The starting design was a nanobody of 120 residues, and modelling could not settle how it sat on its target, a NIPSNAP domain-containing protein from Pseudomonadota. Every structure and every change in binding described here was computed, and none was measured.

Target sequence: MSIFMKATITVNAYKCNEFVEVLLSDLVPLLEEQGWKLHGCFVERFGSVKPAVVIDIWEMEDMAHVERVMKGDAYRNDPRYLRALPVVGAAVIEESLTFMEKRGGSLVCVYD

Starting nanobody sequence: QGQLVESGGGLVQPGGSLRLSCADAGDGFEKYEMAWYRQAPGKERELVARITDNGDTYYADFVKGRFTISRDNAKSTLYLQMNSLKPEDTAMYYCARIDISGLWSAKFYWGQGTRVTVSA

A model of the two together, with the target as the first chain:
Amino acid sequence: MSIFMKATITVNAYKCNEFVEVLLSDLVPLLEEQGWKLHGCFVERFGSVKPAVVIDIWEMEDMAHVERVMKGDAYRNDPRYLRALPVVGAAVIEESLTFMEKRGGSLVCVYD
Amino acid sequence: QGQLVESGGGLVQPGGSLRLSCADAGDGFEKYEMAWYRQAPGKERELVARITDNGDTYYADFVKGRFTISRDNAKSTLYLQMNSLKPEDTAMYYCARIDISGLWSAKFYWGQGTRVTVSA
Repeated sequence: MSIFMKATITVNAYKCNEFVEVLLSDLVPLLEEQGWKLHGCFVERFGSVKPAVVIDIWEMEDMAHVERVMKGDAYRNDPRYLRALPVVGAAVIEESLTFMEKRGGSLVCVYD
Repeated sequence: QGQLVESGGGLVQPGGSLRLSCADAGDGFEKYEMAWYRQAPGKERELVARITDNGDTYYADFVKGRFTISRDNAKSTLYLQMNSLKPEDTAMYYCARIDISGLWSAKFYWGQGTRVTVSA
């Protein structure tokens, strides 16, 4: 049975575009190679200059899969991760990870 | 919290060697990932080498076996042995302590840098 993770990432508003670019171009492909599946990356829009919020929805096998990827050499030593790390460090203010079980519905990418 | 002080830079001829040191005055040195970055005039700061808390190492492609990163947890000190130096290695070299606290959460603590100049 798969588990889902919602990442709620508070980022410096002036660095949000750079963070999202690095996330989508560097980190997402790397994580998908490790078996995680991105279902969506959303940026909260509209309002004054504030910390921006980026929301990612991921699917993975189980909690052990999460731990293997996060601590694994394949992820931590990949040039894409290393290139992204300073951008992430400068941009991210806070992250909140919520793990979820799917109870129904179809979100699988049947459209493309 | 914690100060990083680099030393060991200087002027050296092509083909020469230098050993950079980075002393960490903070607590808990052994639990952090450490790295060397460099920045040449007019260029972006770039990774040279990193070493994890358990001692695993990674090197940028341009290093090609010429540099060795190491750490001495008892002395809270990071090292970079630089051999076969080339003029293109001329840069300000920075020590970084990296506190990775989550999937997307990392804090970088930078030293002030030590200058390395490679010229005839």

Residues are numbered sequentially along each chain, not by an antibody numbering scheme. Each mutant carried one swap in the nanobody and was compared with the best design so far, from which it was made.

The first mutant, I100V, shortened a side chain in the CDR3 loop by one carbon. With the starting pose uncertain, Ile100 had no assignable contacts. For the nanobody in complex with the target, the swap was predicted to be roughly affinity-neutral, and it was not kept. The pose stayed unresolved, leaving no structural explanation.

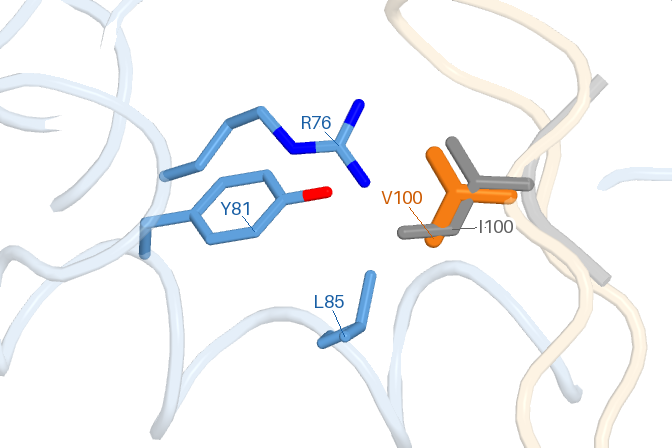
The I100V swap beside target Arg76, Tyr81 and Leu85, with the old side chain in gray, the new one in orange and target residues in blue. Only one of the repeated predictions is pictured each time, with dashes for its possible hydrogen bonds; some don't hold up in repeat predictions, and the text doesn't count them.

W104H replaced a CDR3 tryptophan, whose partners were likewise unknown, with histidine. Due to this swap, the modelled interaction was undermined, so tryptophan stayed. The mutant could not be placed reliably, but histidine is smaller and more polar, and the loss of nonpolar surface may have mattered.

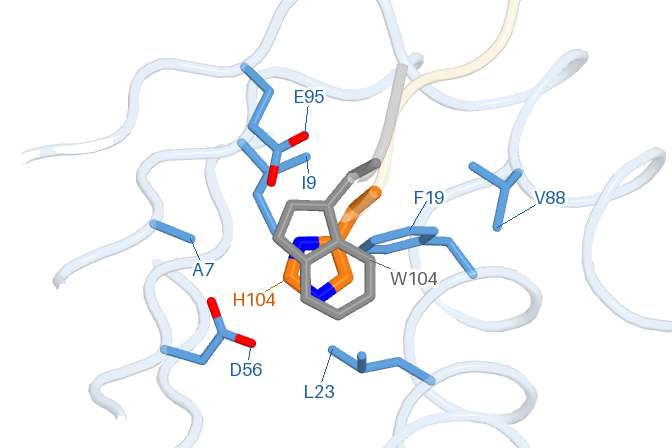
The W104H swap with target residues including Ile9, Phe19, Leu23 and Glu95.

W104A cut the same tryptophan back to a methyl group. Its predicted affinity was compromised, and the starting design remained the best. Again no dependable contacts emerged. Since alanine is nonpolar but small, the result suggested that size counted at this position.

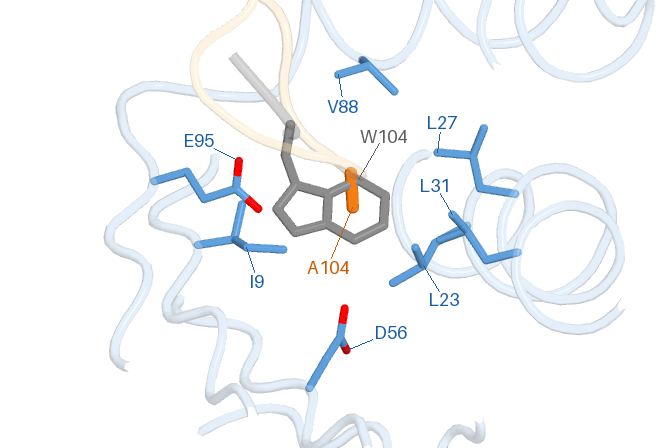
The W104A swap with target residues including Ile9, Leu23, Leu27 and Leu31.

L103K put lysine in place of the neighbouring leucine, another CDR3 residue without established contacts. This was computed to be an affinity-reducing change and was discarded. The binding mode remained unclear, although a charge would be costly if this side chain had to be buried.

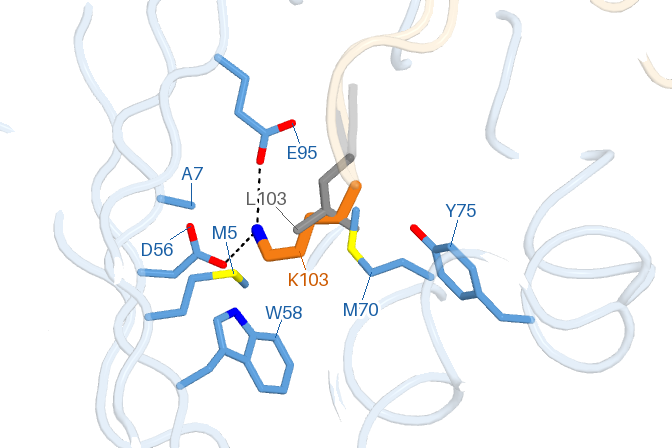
The L103K swap with target residues including Met5, Trp58 and Met70.

A106V added two methyl groups to a CDR3 alanine whose place on the target was undefined. The predicted interaction was reinforced, and this mutant became the best design so far. The nanobody now took up a well-defined pose, with Val106 resting against target Leu85 and Gly89. Both lie in a helical stretch, and valine probably filled the hollow beside the glycine better than alanine could.

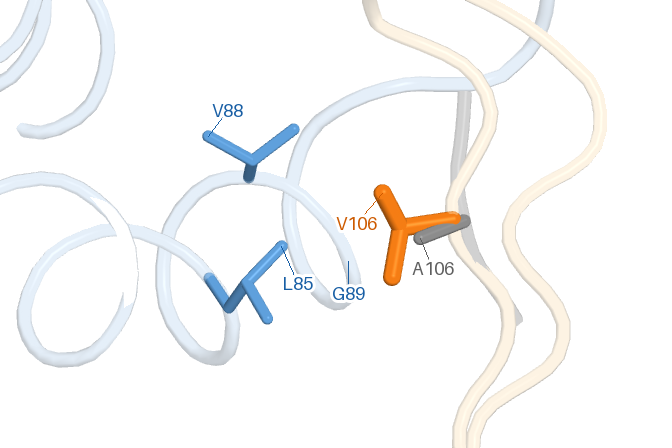
The A106V swap beside target Leu85, Val88 and Gly89.

D56E lengthened an acidic CDR2 residue that made no consistent contact with the target. Predicted affinity was essentially unaltered, and the swap was left behind. The new glutamate lay near target Asp73, another negative charge, so the extra reach apparently found no useful partner.

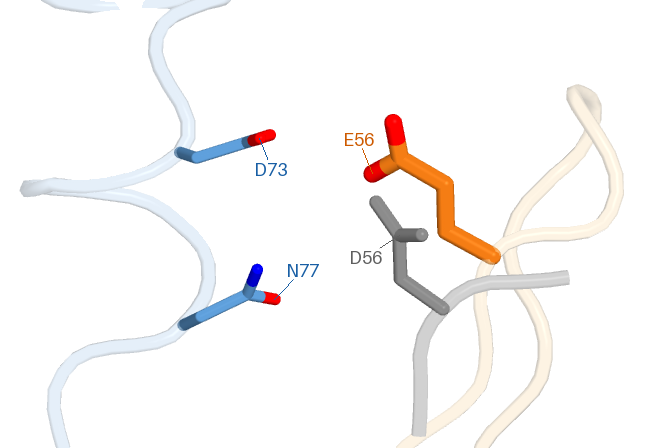
The nanobody's D56E swap with target Asp73 and Asn77.

G102K gave a long, positive side chain to a CDR3 glycine that only grazed target Met70 and Glu95. In the modelled complex this was a strongly affinity-reducing change, and glycine was retained. The defined pose was lost. Lysine might have been expected to pair with Glu95, but the loop probably lacked room for it or needed a backbone shape that glycine adopts most easily.

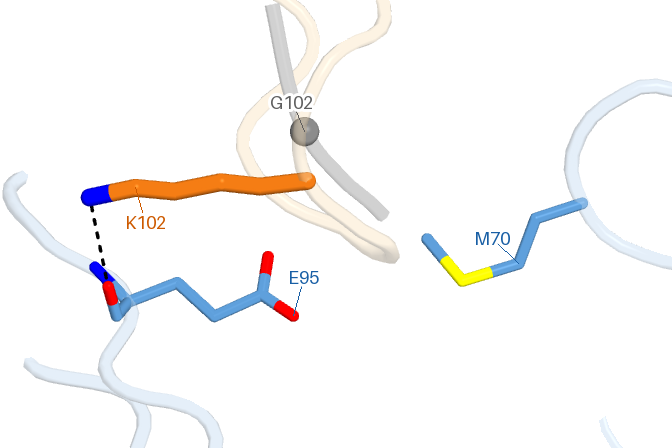
The G102K swap with target Met70 and Glu95.

W104G removed the side chain of Trp104, which in the best design so far nestled among target Ile9, Leu23, Leu27, Leu31, Val92 and Glu95, while a backbone hydrogen bond tied it to Glu95. The computed interaction was severely undermined, and the mutant was dropped. It had no reliable placement, probably because glycine emptied a hydrophobic pocket between helix and strands and also loosened the loop.

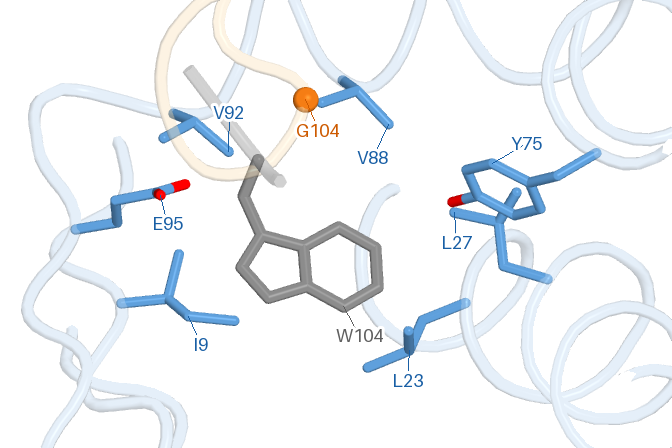
The W104G mutant laid onto the earlier design's pose, with target residues including Ile9, Leu23, Leu27 and Val92.

S105L exchanged a CDR3 serine that held target Glu95 through both backbone and side-chain hydrogen bonds. Predicted affinity improved, and the swap was carried forward with A106V. Leucine kept the backbone bond and lay against Glu95, while the nanobody's Trp104 lost its packing with target Val92 and Glu95. Covering the nonpolar stem of the glutamate may have been worth more than a hydroxyl bond for which water competes.

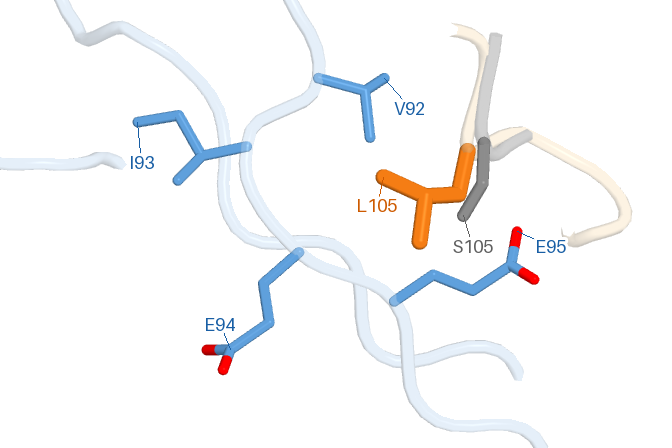
The S105L swap alongside target Val92, Ile93, Glu94 and Glu95.

G102Y placed an aromatic ring where glycine lightly brushed target Met70 and Glu95. The variant was predicted to reduce affinity sharply and was not adopted. No clear pose survived. Because tyrosine and lysine differ so much in chemistry, bulk or lost backbone freedom seemed a likelier cause than charge.

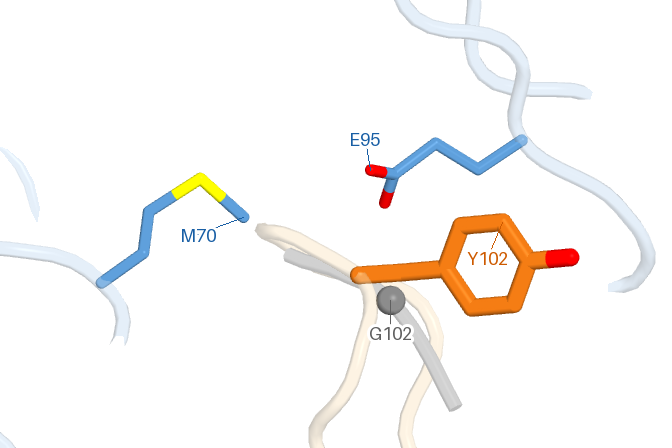
The G102Y swap with target Met70 and Glu95.

Y58M replaced a CDR2 tyrosine that leaned on target Leu82. The modelled interaction was largely undisturbed, so tyrosine stayed. Methionine touched both Asn77 and Leu82 of the target, suggesting that this helical patch accepted a flexible nonpolar chain about as readily as a ring. An added contact did not necessarily make a better design.

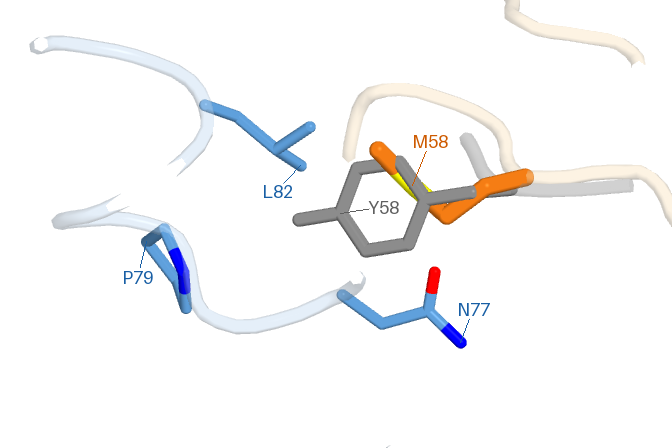
The Y58M swap beside target Asn77, Pro79 and Leu82.

L103H changed a leucine that by now sat against target Trp36, Met70 and Leu97 and made a backbone hydrogen bond to Glu95. Computed affinity was badly compromised, and the swap was rejected. The nanobody could no longer be positioned with confidence. A flat, polar ring was presumably a poor match for these greasy neighbours.

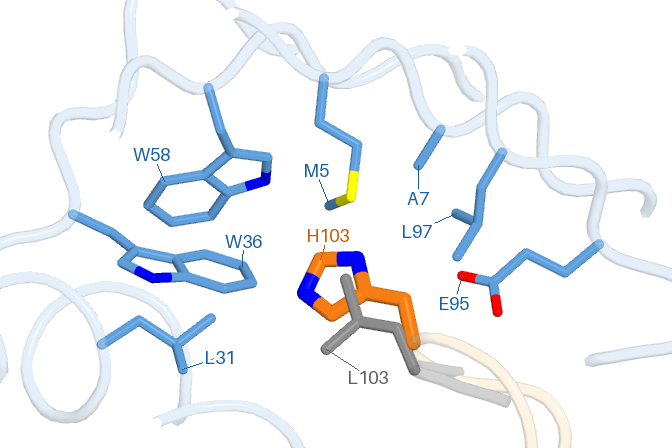
The L103H swap with target residues including Met5, Trp36, Glu95 and Leu97.

G28N added an amide side chain in CDR1, where glycine had no lasting contact with the target. The change was predicted to be about neutral for affinity and was not retained. Asparagine found no partner either, as would be expected for a position outside the interface.

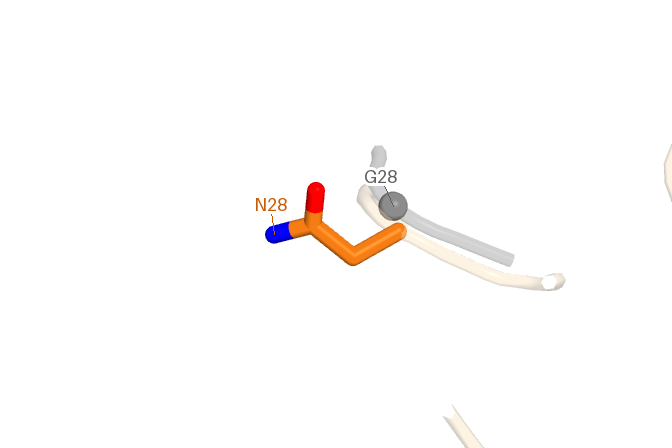
The G28N swap, with no target residue close enough to be drawn.

W104S put serine in place of the tryptophan, then surrounded by target Ile9, Leu23, Leu27 and Leu31 and bonded through its backbone to Glu95. Due to the swap, the predicted interaction was greatly weakened, and Trp104 was kept. The pose became uncertain. Like histidine, alanine and glycine, serine probably offered too little nonpolar bulk to fill the pocket.

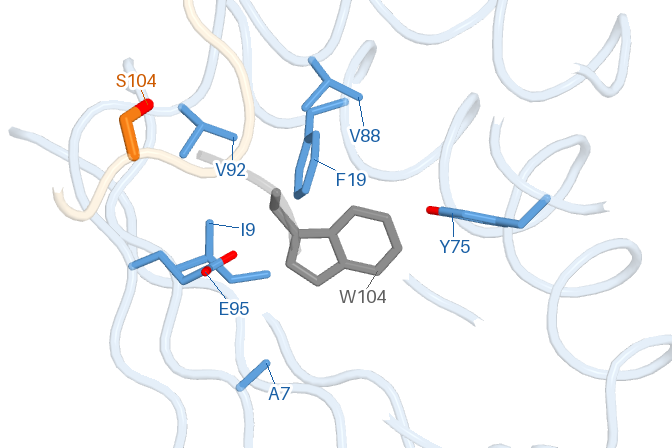
The W104S mutant laid onto the earlier design's pose, with target residues including Ile9, Phe19, Val92 and Glu95.

G102N introduced a modest, uncharged side chain at the glycine that skimmed target Met70 and Glu95. Expected affinity was heavily compromised, and the best design so far stood. This mutant also lacked a settled pose. Even asparagine, which often substitutes for glycine in turns, did not serve here, pointing to very tight space or a strict backbone requirement.

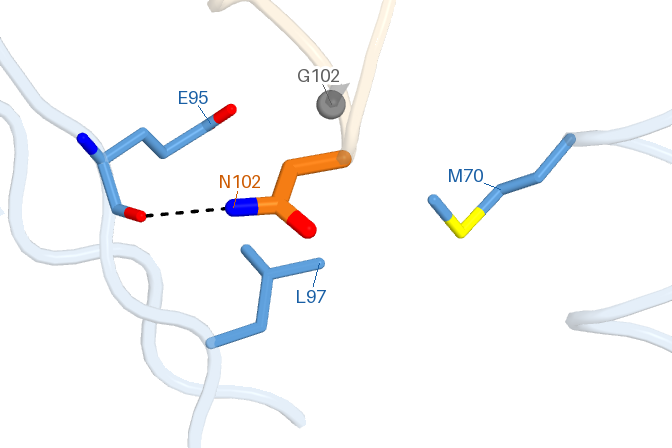
The G102N swap with target Met70, Glu95 and Leu97.

L103R substituted arginine for the leucine lodged against target Trp36, Met70 and Leu97. For the modelled complex, this was a strongly affinity-reducing change, and it was set aside. No trustworthy contacts could be read. Together with lysine and histidine, arginine suggested that this site could not repay the cost of stripping water from a polar or charged group.

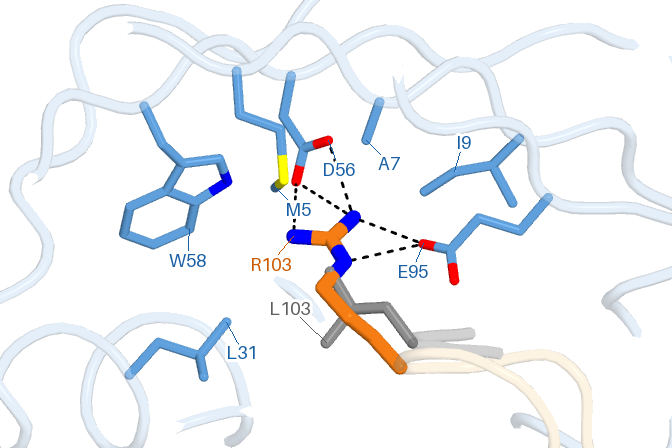
The L103R swap with target residues including Met5, Leu31, Asp56 and Trp58.

L103I moved the branch point of that same leucine, next to target Trp36, Met70 and Leu97, one carbon closer to the backbone. The computed interaction was reinforced, and the swap joined A106V and S105L. Isoleucine preserved those contacts and the backbone bond to Glu95 and also reached target Met5, while the nanobody's Trp104 gained contact with target Trp58. With size and polarity nearly unchanged, a better fit of shape was the likely reason.

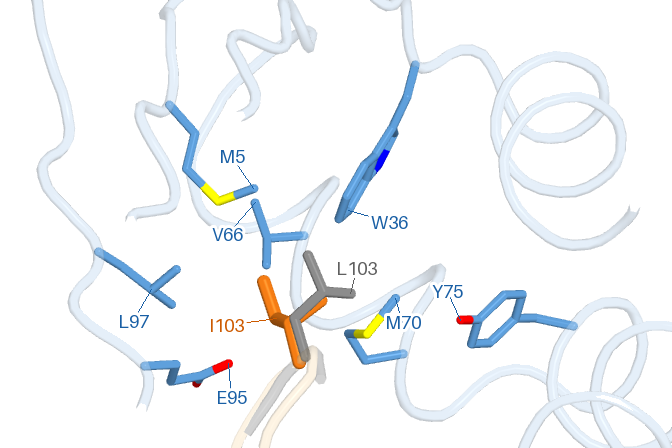
The L103I swap with target residues including Met5, Trp36, Met70 and Leu97.

D56S replaced the CDR2 aspartate, still without a regular partner on the target, with a small neutral residue. Predicted affinity improved, and the swap was kept. Serine made no persistent contact either, so the contacts did not explain the gain. Removing a negative charge may have eased repulsion from target Asp73, which would fit the lack of benefit from glutamate.

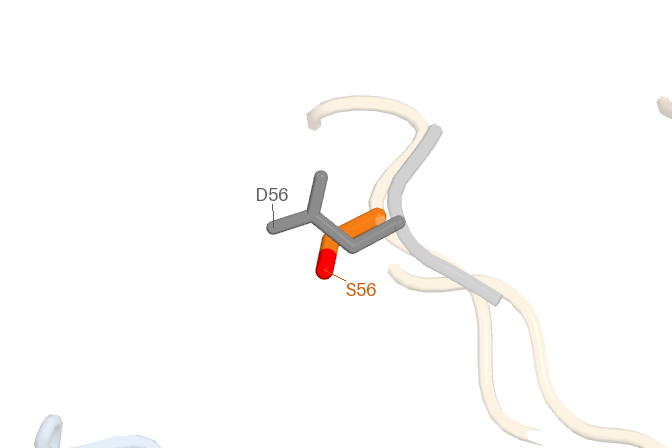
The nanobody's D56S swap, with no target residue close enough to be drawn.

The best design overall combined D56S, L103I, S105L and A106V. Its predicted binding was far better than that of the start, and its interface was modelled with confidence.

Final nanobody sequence: QGQLVESGGGLVQPGGSLRLSCADAGDGFEKYEMAWYRQAPGKERELVARITDNGSTYYADFVKGRFTISRDNAKSTLYLQMNSLKPEDTAMYYCARIDISGIWLVKFYWGQGTRVTVSA

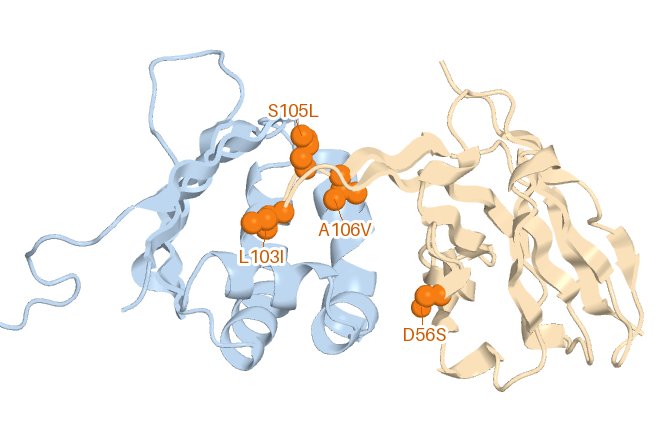
The whole final complex, with the target in pale blue, the nanobody in pale orange and the side chains that differ from the start as orange spheres.

Against this target, the predictions favoured a hydrophobic CDR3 whose residues 103 to 105 made backbone hydrogen bonds to Glu95, on a target strand. Position 104 called for a large aromatic side chain, with tryptophan ending among target Ile9, Leu23, Leu27, Leu31, Trp58 and Val92. Position 103 preferred a branched aliphatic one, with isoleucine ending against target Met5, Met70 and Leu97. Leucine outranked serine at 105, against target Glu95, and valine outranked alanine at 106, against target Leu85 and Gly89.

Around this core, the nanobody's Ile98 and Phe108 also covered target Leu85, and its Leu47 and Tyr58 met target Leu82. Its Glu33 formed a salt bridge with target Arg76, while its Arg50 hydrogen-bonded to target Asn77 and the backbone of Arg76, despite the nearby like charge. Of these supporting positions only 58 was varied, so the importance of the others remained untested.

The predictions also preferred serine to an acidic residue at nanobody position 56 and were indifferent to the swaps tried at 28, 58 and 100. What they consistently disfavoured was replacing the glycine at 102, placing a polar or charged group at 103, or shrinking the tryptophan at 104.